# Side-chain changes in a minibinder against an HxlR family regulator

The target was an HxlR family transcriptional regulator from Actinomycetes.

Target sequence: MTARRSQPARSAPRPGRPVRGSATGRPVMAVFDLLGRRWVLRIVWELHVAATPLTFRELRSACDGISSSVLTRRLHELADACLLTHVGDGYALTATGEGLVVGMQPILEWSRAWSRELAGRGRSSITGDVTAVRPPRR

Starting binder sequence: SEERRRKAKAYEKQMKKALKSGDPKLAKQYAEHYLIKISVLEGLNPALLEIIVKVSKNMNVEFDVKGKDKEKIEEVKKDFEELLKKVQ

Folding the sequences together gives this model.
Amino acid sequence: MTARRSQPARSAPRPGRPVRGSATGRPVMAVFDLLGRRWVLRIVWELHVAATPLTFRELRSACDGISSSVLTRRLHELADACLLTHVGDGYALTATGEGLVVGMQPILEWSRAWSRELAGRGRSSITGDVTAVRPPRR
Amino acid sequence: SEERRRKAKAYEKQMKKALKSGDPKLAKQYAEHYLIKISVLEGLNPALLEIIVKVSKNMNVEFDVKGKDKEKIEEVKKDFEELLKKVQ
């Protein structure tokens, strides 16, 4: 299995298999490998906020700029990871997929606080009342 | 809540459409997905989502849920049952 994988055609990362950052496939590294793939977080988010399941066309439109081939591949990876499924002609997050979104909320909250911290440092620097090792300017 | 009502209306439409086309299995899929979405909307933790799905599929499933989550699960079940009545 592992020896026959080619990088661009690999199925979704899974716990217990080599993933980016973990030769043993630790679960947390498997989820970060999956979530770090282009468009994956956007697709999960769009399915989460949608009122009802989204068709392929609706999802592609919501993910402005994604190609059909990339979207197809991401959907297969997410389905293989049991995070989404078909409902009628559309796609919807599974209970596991919705659980992932809920589980990410503390990190999202932390990231907003982190963003404000960085912006506060920038505002202090911009006003010219610097307290750090900064060259004089204004 | 307004968000719950909006989701309920959208799912009711899809469930009725599926039943009208003779596809009760599809209607059940929409109902199960609705249950997942309103459970998340009401702030139920992810460990309980699988229990909620099992309850919707098989009313004989017993589980031990305590405190505030038990009350929220009952609210979600009532909302789900109300939706099913509107579709039947």
């Amino acid at each position: 299995m592992t020896a026959r994988r080619s990088q661009p055609a690999r199925s979704a990362p899974r716990p217990g298999r080599p993933v980016r950052g973990s030769a043993t496939g630790r679960p947390v590294m498997a989820v970060f490998d999956l979530l770090g793939r282009r468009w994956v977080l956007r697709i999960v988010w769009e399915l989460h906020v949608a009122a009802t399941p989204l068709t392929f066309r609706e999802l592609r439109s919501a993910c402005d700029g994604i190609s059909s081939s990339v979207l197809t591949r991401r959907l297969h990876e997410l389905a293989d990871a049991c995070l989404l499924t078909h409902v009628g002609d559309g796609y919807a997050l599974t209970a596991t997929g919705e659980g992932l979104v809920v589980g990410m909320q503390p990190i999202l909250e932390w990231s907003r606080a982190w963003s404000r911290e960085l912006a506060g440092r920038g505002r202090s620097s911009i006003t010219g009342d610097v307290t750090a090792v900064r060259p004089p300017r204004r | 809540s307004e968000e719950r009502r909006r989701k309920a209306k959208a799912y009711e439409k899809q469930m009725k459409k599926a039943l009208k086309s003779g596809d009760p299995k599809l209607a059940k899929q929409y109902a199960e997905h609705y249950l997942i979405k309103i459970s998340v909307l009401e702030g139920l933790n992810p460990a309980l989502l699988e229990i909620i799905v099992k309850v919707s599929k098989n009313m004989n499933v017993e589980f031990d849920v305590k405190g505030k989550d038990k009350e929220k699960i009952e609210e979600v079940k009532k909302d789900f049952e109300e939706l099913l009545k509107k579709v039947q």

Every structure and binding outcome here came from computation, not from experiment.

## K37→H

As far as binding the target went, K37→H was predicted to be severely detrimental. In the starting design, the first template, K37 on the binder's second helix hydrogen-bonded to the backbone of target L47, H48 and A50 and formed a salt bridge with target E98. The mutant could not be placed reliably on the target. Histidine is shorter and mostly uncharged, so it probably could not sustain this network.

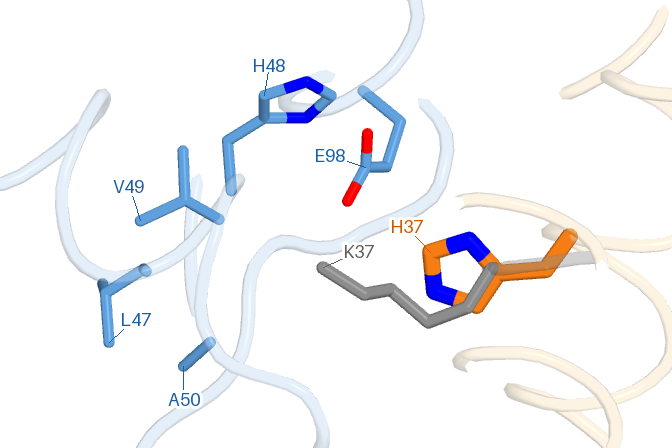
K37→H near target L47, H48, A50 and E98, with the old side chain gray, the new one orange and target residues blue. Each close-up shows one of several predicted models, with close polar atoms joined by dashes; the text counts only contacts that most of the models share.

## H33→Q

The predicted effect of H33→Q on affinity was beneficial. On the second helix, H33 had rested against target A92 and hydrogen-bonded to the backbone of target L93. Glutamine kept both contacts and also reached target V87, while binder Y11 gained packing and a hydrogen bond to the backbone of target A51. The flexible amide may have fitted these target strands better than a rigid ring. This mutant became the template.

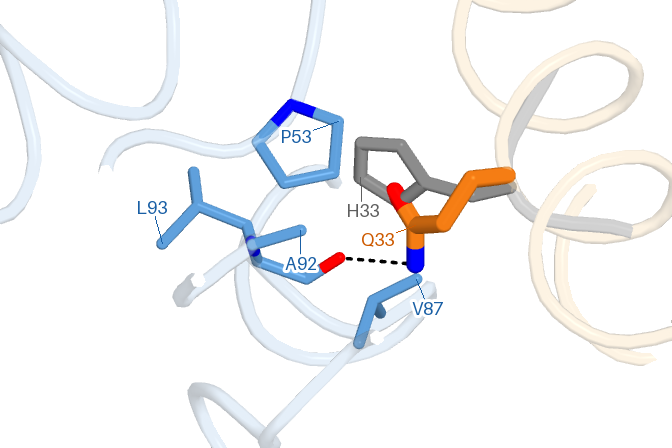
H33→Q with target P53, V87, A92 and L93.

## L49→I

The L49→I mutant was predicted to bind about as strongly as the template. L49, in a binder loop, only grazed target A95, E98 and G99. Isoleucine settled against A95, and binder E50 gained a hydrogen bond to target T96, but these contacts brought no clear advantage. Leucine stayed.

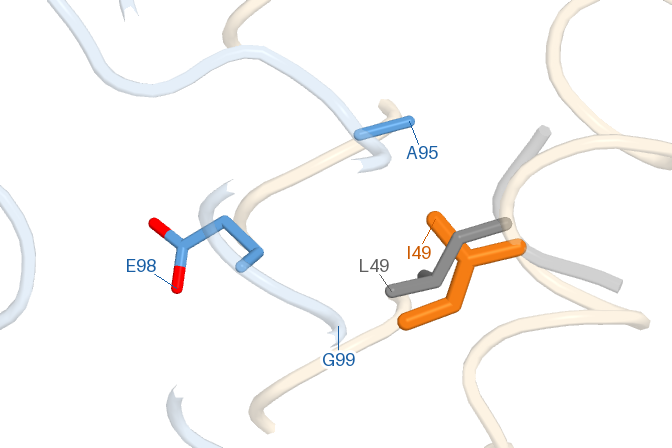
L49→I beside target A95, E98 and G99.

## P46→F

Against the template, P46→F was predicted to make a poorer binder. This loop proline lay against G99 on a target helix, and phenylalanine touched both G99 and target T96. The added contact did not explain the decline, although losing proline's backbone constraint might have. The change was dropped.

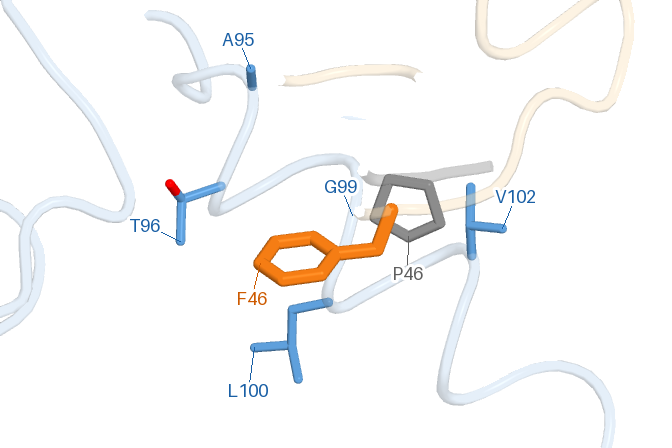
P46→F with target A95, T96, G99 and V102.

## Q33→K

Q33→K sharply weakened the computed affinity for the target. Lysine still touched target V87 and A92 but lost the hydrogen bond to the backbone of target L93. That bond probably mattered, and a charge without a partner may have added to the cost. The template kept glutamine.

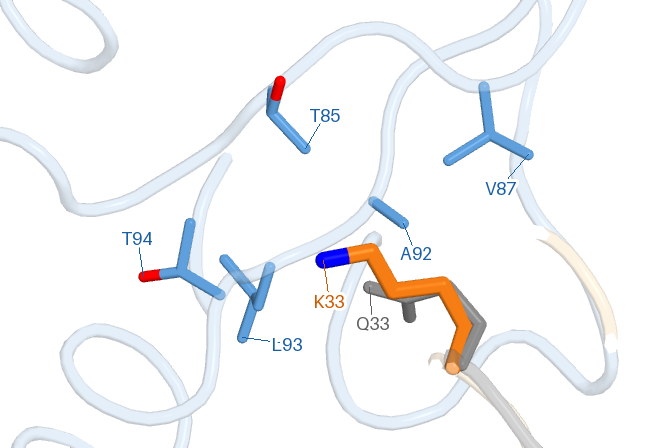
Q33→K among target V87, A92 and L93.

## L26→N

Swapping in L26→N was expected to leave a weaker binder. On the second helix, leucine had covered target V87 and G88. Asparagine traded this packing for a hydrogen bond to the G88 backbone, which perhaps did not repay the cost of taking an amide out of water. Leucine was retained.

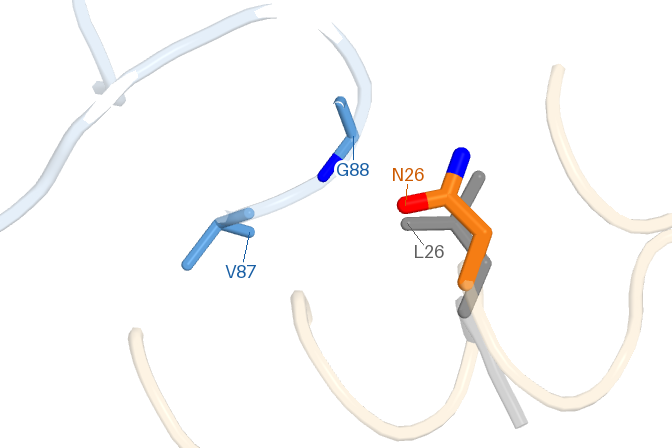
L26→N beside target V87 and G88.

## K7→Y

For target binding, K7→Y was predicted to be highly beneficial. On the binder's first helix, both residues lay against A51 in a target loop, but a broad ring plausibly covered that small nonpolar side chain better than a flexible lysine did. Elsewhere, binder A47 gained a backbone-to-backbone hydrogen bond with target A95, while binder Y11 and L26 lost their packing with target P53 and V87, respectively. Some of the benefit may therefore have come from a shift in how the binder sat. The mutant, carrying H33→Q + K7→Y, became the template.

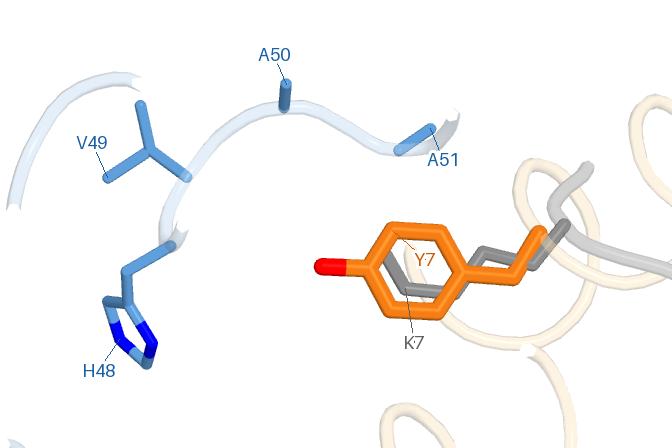
K7→Y with target H48, V49, A50 and A51.

## Q33→F

The modelled effect of Q33→F on affinity was strongly detrimental. The ring spread over target T85, V87 and A92 but could not replace glutamine's hydrogen bond to target L93. Binder Y11 also lost its hold on target A51, and binder N45 parted from target V102. Wider packing apparently could not make up for these losses, and the change was discarded.

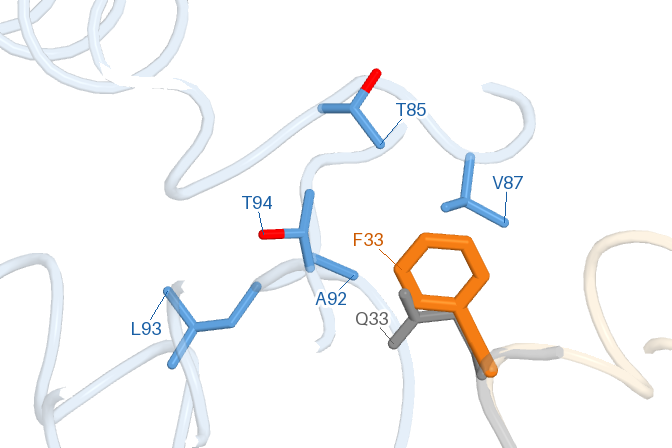
Q33→F among target T85, V87, A92 and L93.

## K37→E

The K37→E mutant was predicted to bind far less strongly, and no dependable bound arrangement emerged. Glutamate could not donate lysine's hydrogen bonds to the backbone of target L47, H48 and A50, and it would probably have repelled target E98. The template kept lysine.

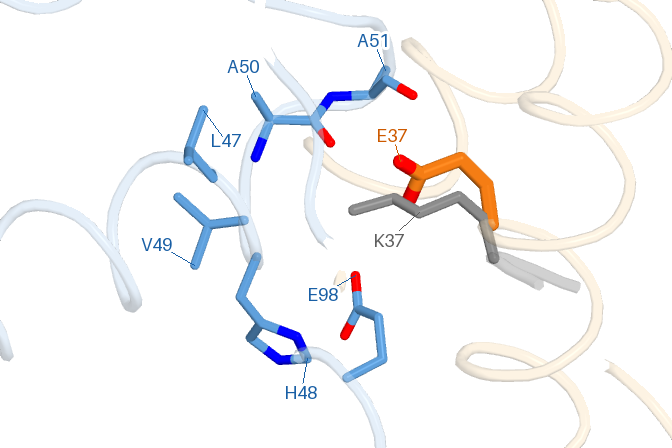
K37→E, with the mutant laid onto the earlier design's pose, near target L47, H48, A50 and E98.

## Y7→F

Relative to the template, Y7→F was predicted to leave binding essentially unchanged. Phenylalanine met target A51 as tyrosine had, suggesting that the ring was the useful feature and the hydroxyl was dispensable. Tyrosine remained in the template.

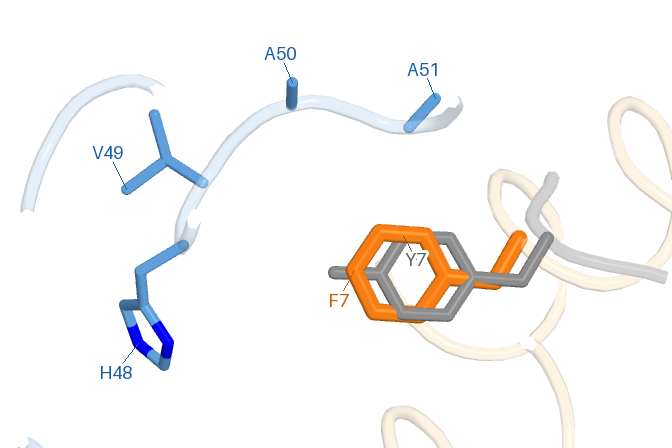
Y7→F beside target V49, A50 and A51.

## L26→H

L26→H greatly weakened the predicted affinity. Leucine only brushed target G88 in this template, whereas histidine pressed against it. Binder Y30 also reached G88, binder Y11 regained target P53, and binder Q29 moved its hydrogen bond from the backbone of target H86 to that of G88. Meanwhile, binder N45 lost target V102 and binder A47 lost its bond to target A95. Closer contact around G88 may have pulled the binder loop away from the target helix. The change was not kept.

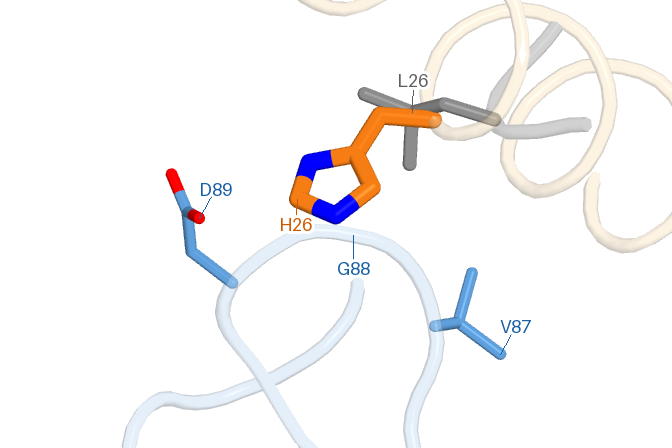
L26→H with target V87, G88 and D89.

## V40→F

Swapping in V40→F was expected to give a roughly equal binder. On the second helix, valine contacted target E98 and V102. Phenylalanine kept V102 and exchanged E98 for target H48 and V101. The site seemed to have room for a larger nonpolar group without rewarding it, and valine stayed.

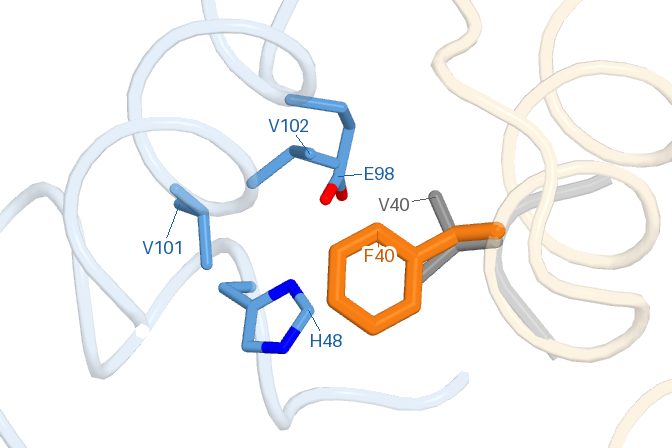
V40→F among target H48, E98, V101 and V102.

## Q33→Y

In terms of binding, Q33→Y was predicted to be very detrimental. Like phenylalanine, tyrosine covered target T85, V87 and A92, and its hydroxyl did not restore the bond to target L93. Binder P46 slid from target A95 and E98 to G99, and binder N45 lost target V102. New packing by binder Y11 and L26 did not compensate. This result again pointed to the value of the L93 bond, and glutamine was retained.

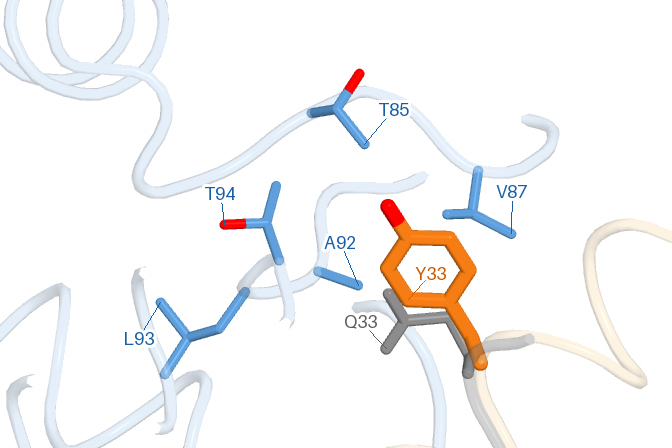
Q33→Y with target T85, V87, A92 and L93.

## Y30→N

No real effect on affinity was expected from Y30→N. Tyrosine on the second helix had leaned on target P53 and V87, while asparagine scarcely reached V87. Binder Q14 gained contact with target T52, so either that offset the loss or the ring had contributed little. The template was unchanged.

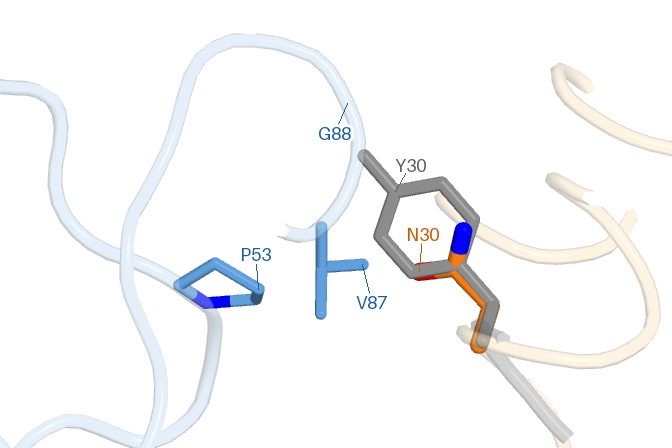
Y30→N near target P53, V87 and G88.

## R5→K

The R5→K mutant was modelled as binding about as strongly as the template. Neither residue at this first-helix position made lasting contact with the target, and the positive charge was preserved. Arginine stayed.

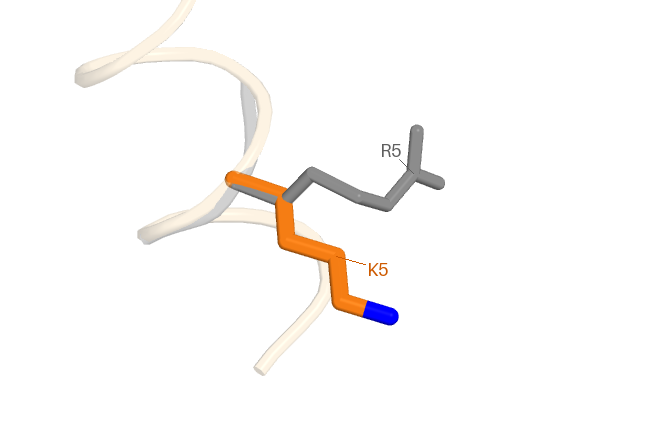
R5→K, with no target residue close enough to be drawn.

## R6→A

Against the template, R6→A was predicted to make a much poorer binder. R6 on the first helix lay against target A51, whereas alanine made no stable contact. Binder L26 and P46 gained some packing, but binder N45 lost target V102 and binder A47 lost its bond to target A95. The long arginine may have helped binder Y7 hold the target loop and so steadied the whole interface. It was retained.

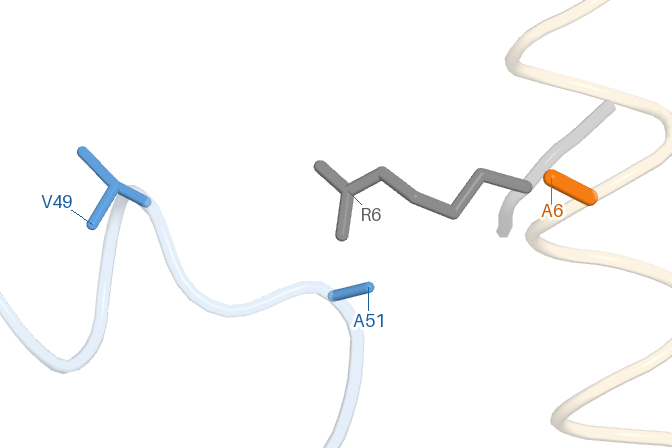
R6→A beside target V49 and A51.

## P46→V

P46→V severely weakened the computed affinity. In this template, the loop proline rested on target A95 and E98, while valine touched target G99 instead. Binder Y11 regained target P53, but binder N45 again lost target V102 and binder A47 its bond to A95. Together with the phenylalanine result, this suggested that proline shaped the loop to fit the target helix. The change was dropped.

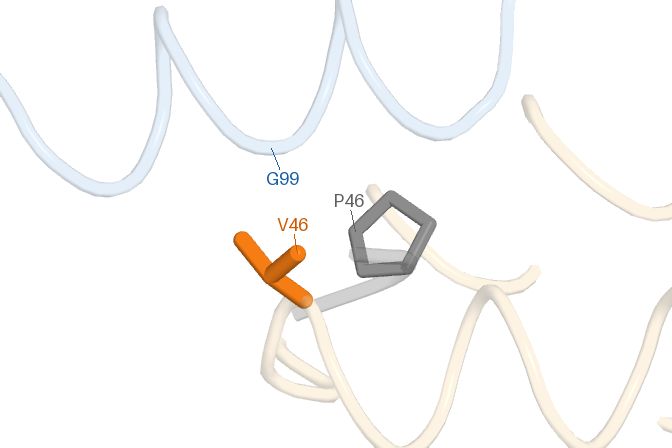
P46→V near target G99, with the old binder laid onto the new pose.

## The final design: H33→Q + K7→Y

The best design carried H33→Q + K7→Y. It was predicted to bind far better than the starting design, and its interface was modelled with confidence.

Final binder sequence: SEERRRYAKAYEKQMKKALKSGDPKLAKQYAEQYLIKISVLEGLNPALLEIIVKVSKNMNVEFDVKGKDKEKIEEVKKDFEELLKKVQ

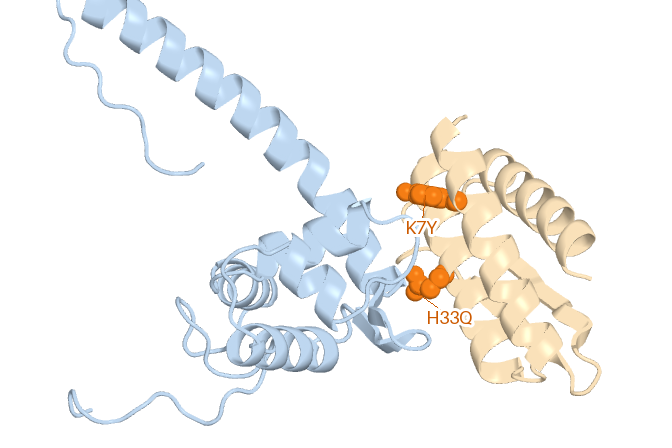
The whole final complex, with the target pale blue, the binder pale orange and the changed side chains, Y7 and Q33, as orange spheres.

## What the predictions favored

The predictions favored two polar anchors on the binder's second helix. Position 37 called for lysine, whose long, positively charged side chain reached target E98 and the backbone of target L47, H48 and A50. Position 33 called for a hydrogen bond to the backbone of target L93, with glutamine preferred over histidine.

Around target A51, they favored an aromatic ring at binder position 7 and arginine over alanine at 6. Against the target helix, they favored proline at binder position 46, beside the backbone bond from binder A47 to target A95. Near target G88, leucine at binder position 26 fared better than either polar replacement. Binder Y11, Q29 and I36 also lined the interface but were never varied, while positions 5, 30, 40 and 49 tolerated the changes tried without gaining from them.

The predictions argued against histidine or glutamate at binder position 37, against lysine, phenylalanine or tyrosine at 33, and against trimming R6 or replacing L26 or P46. Extra packing did not help when it came at the expense of the hydrogen bonds to the backbone of target L93 or A95.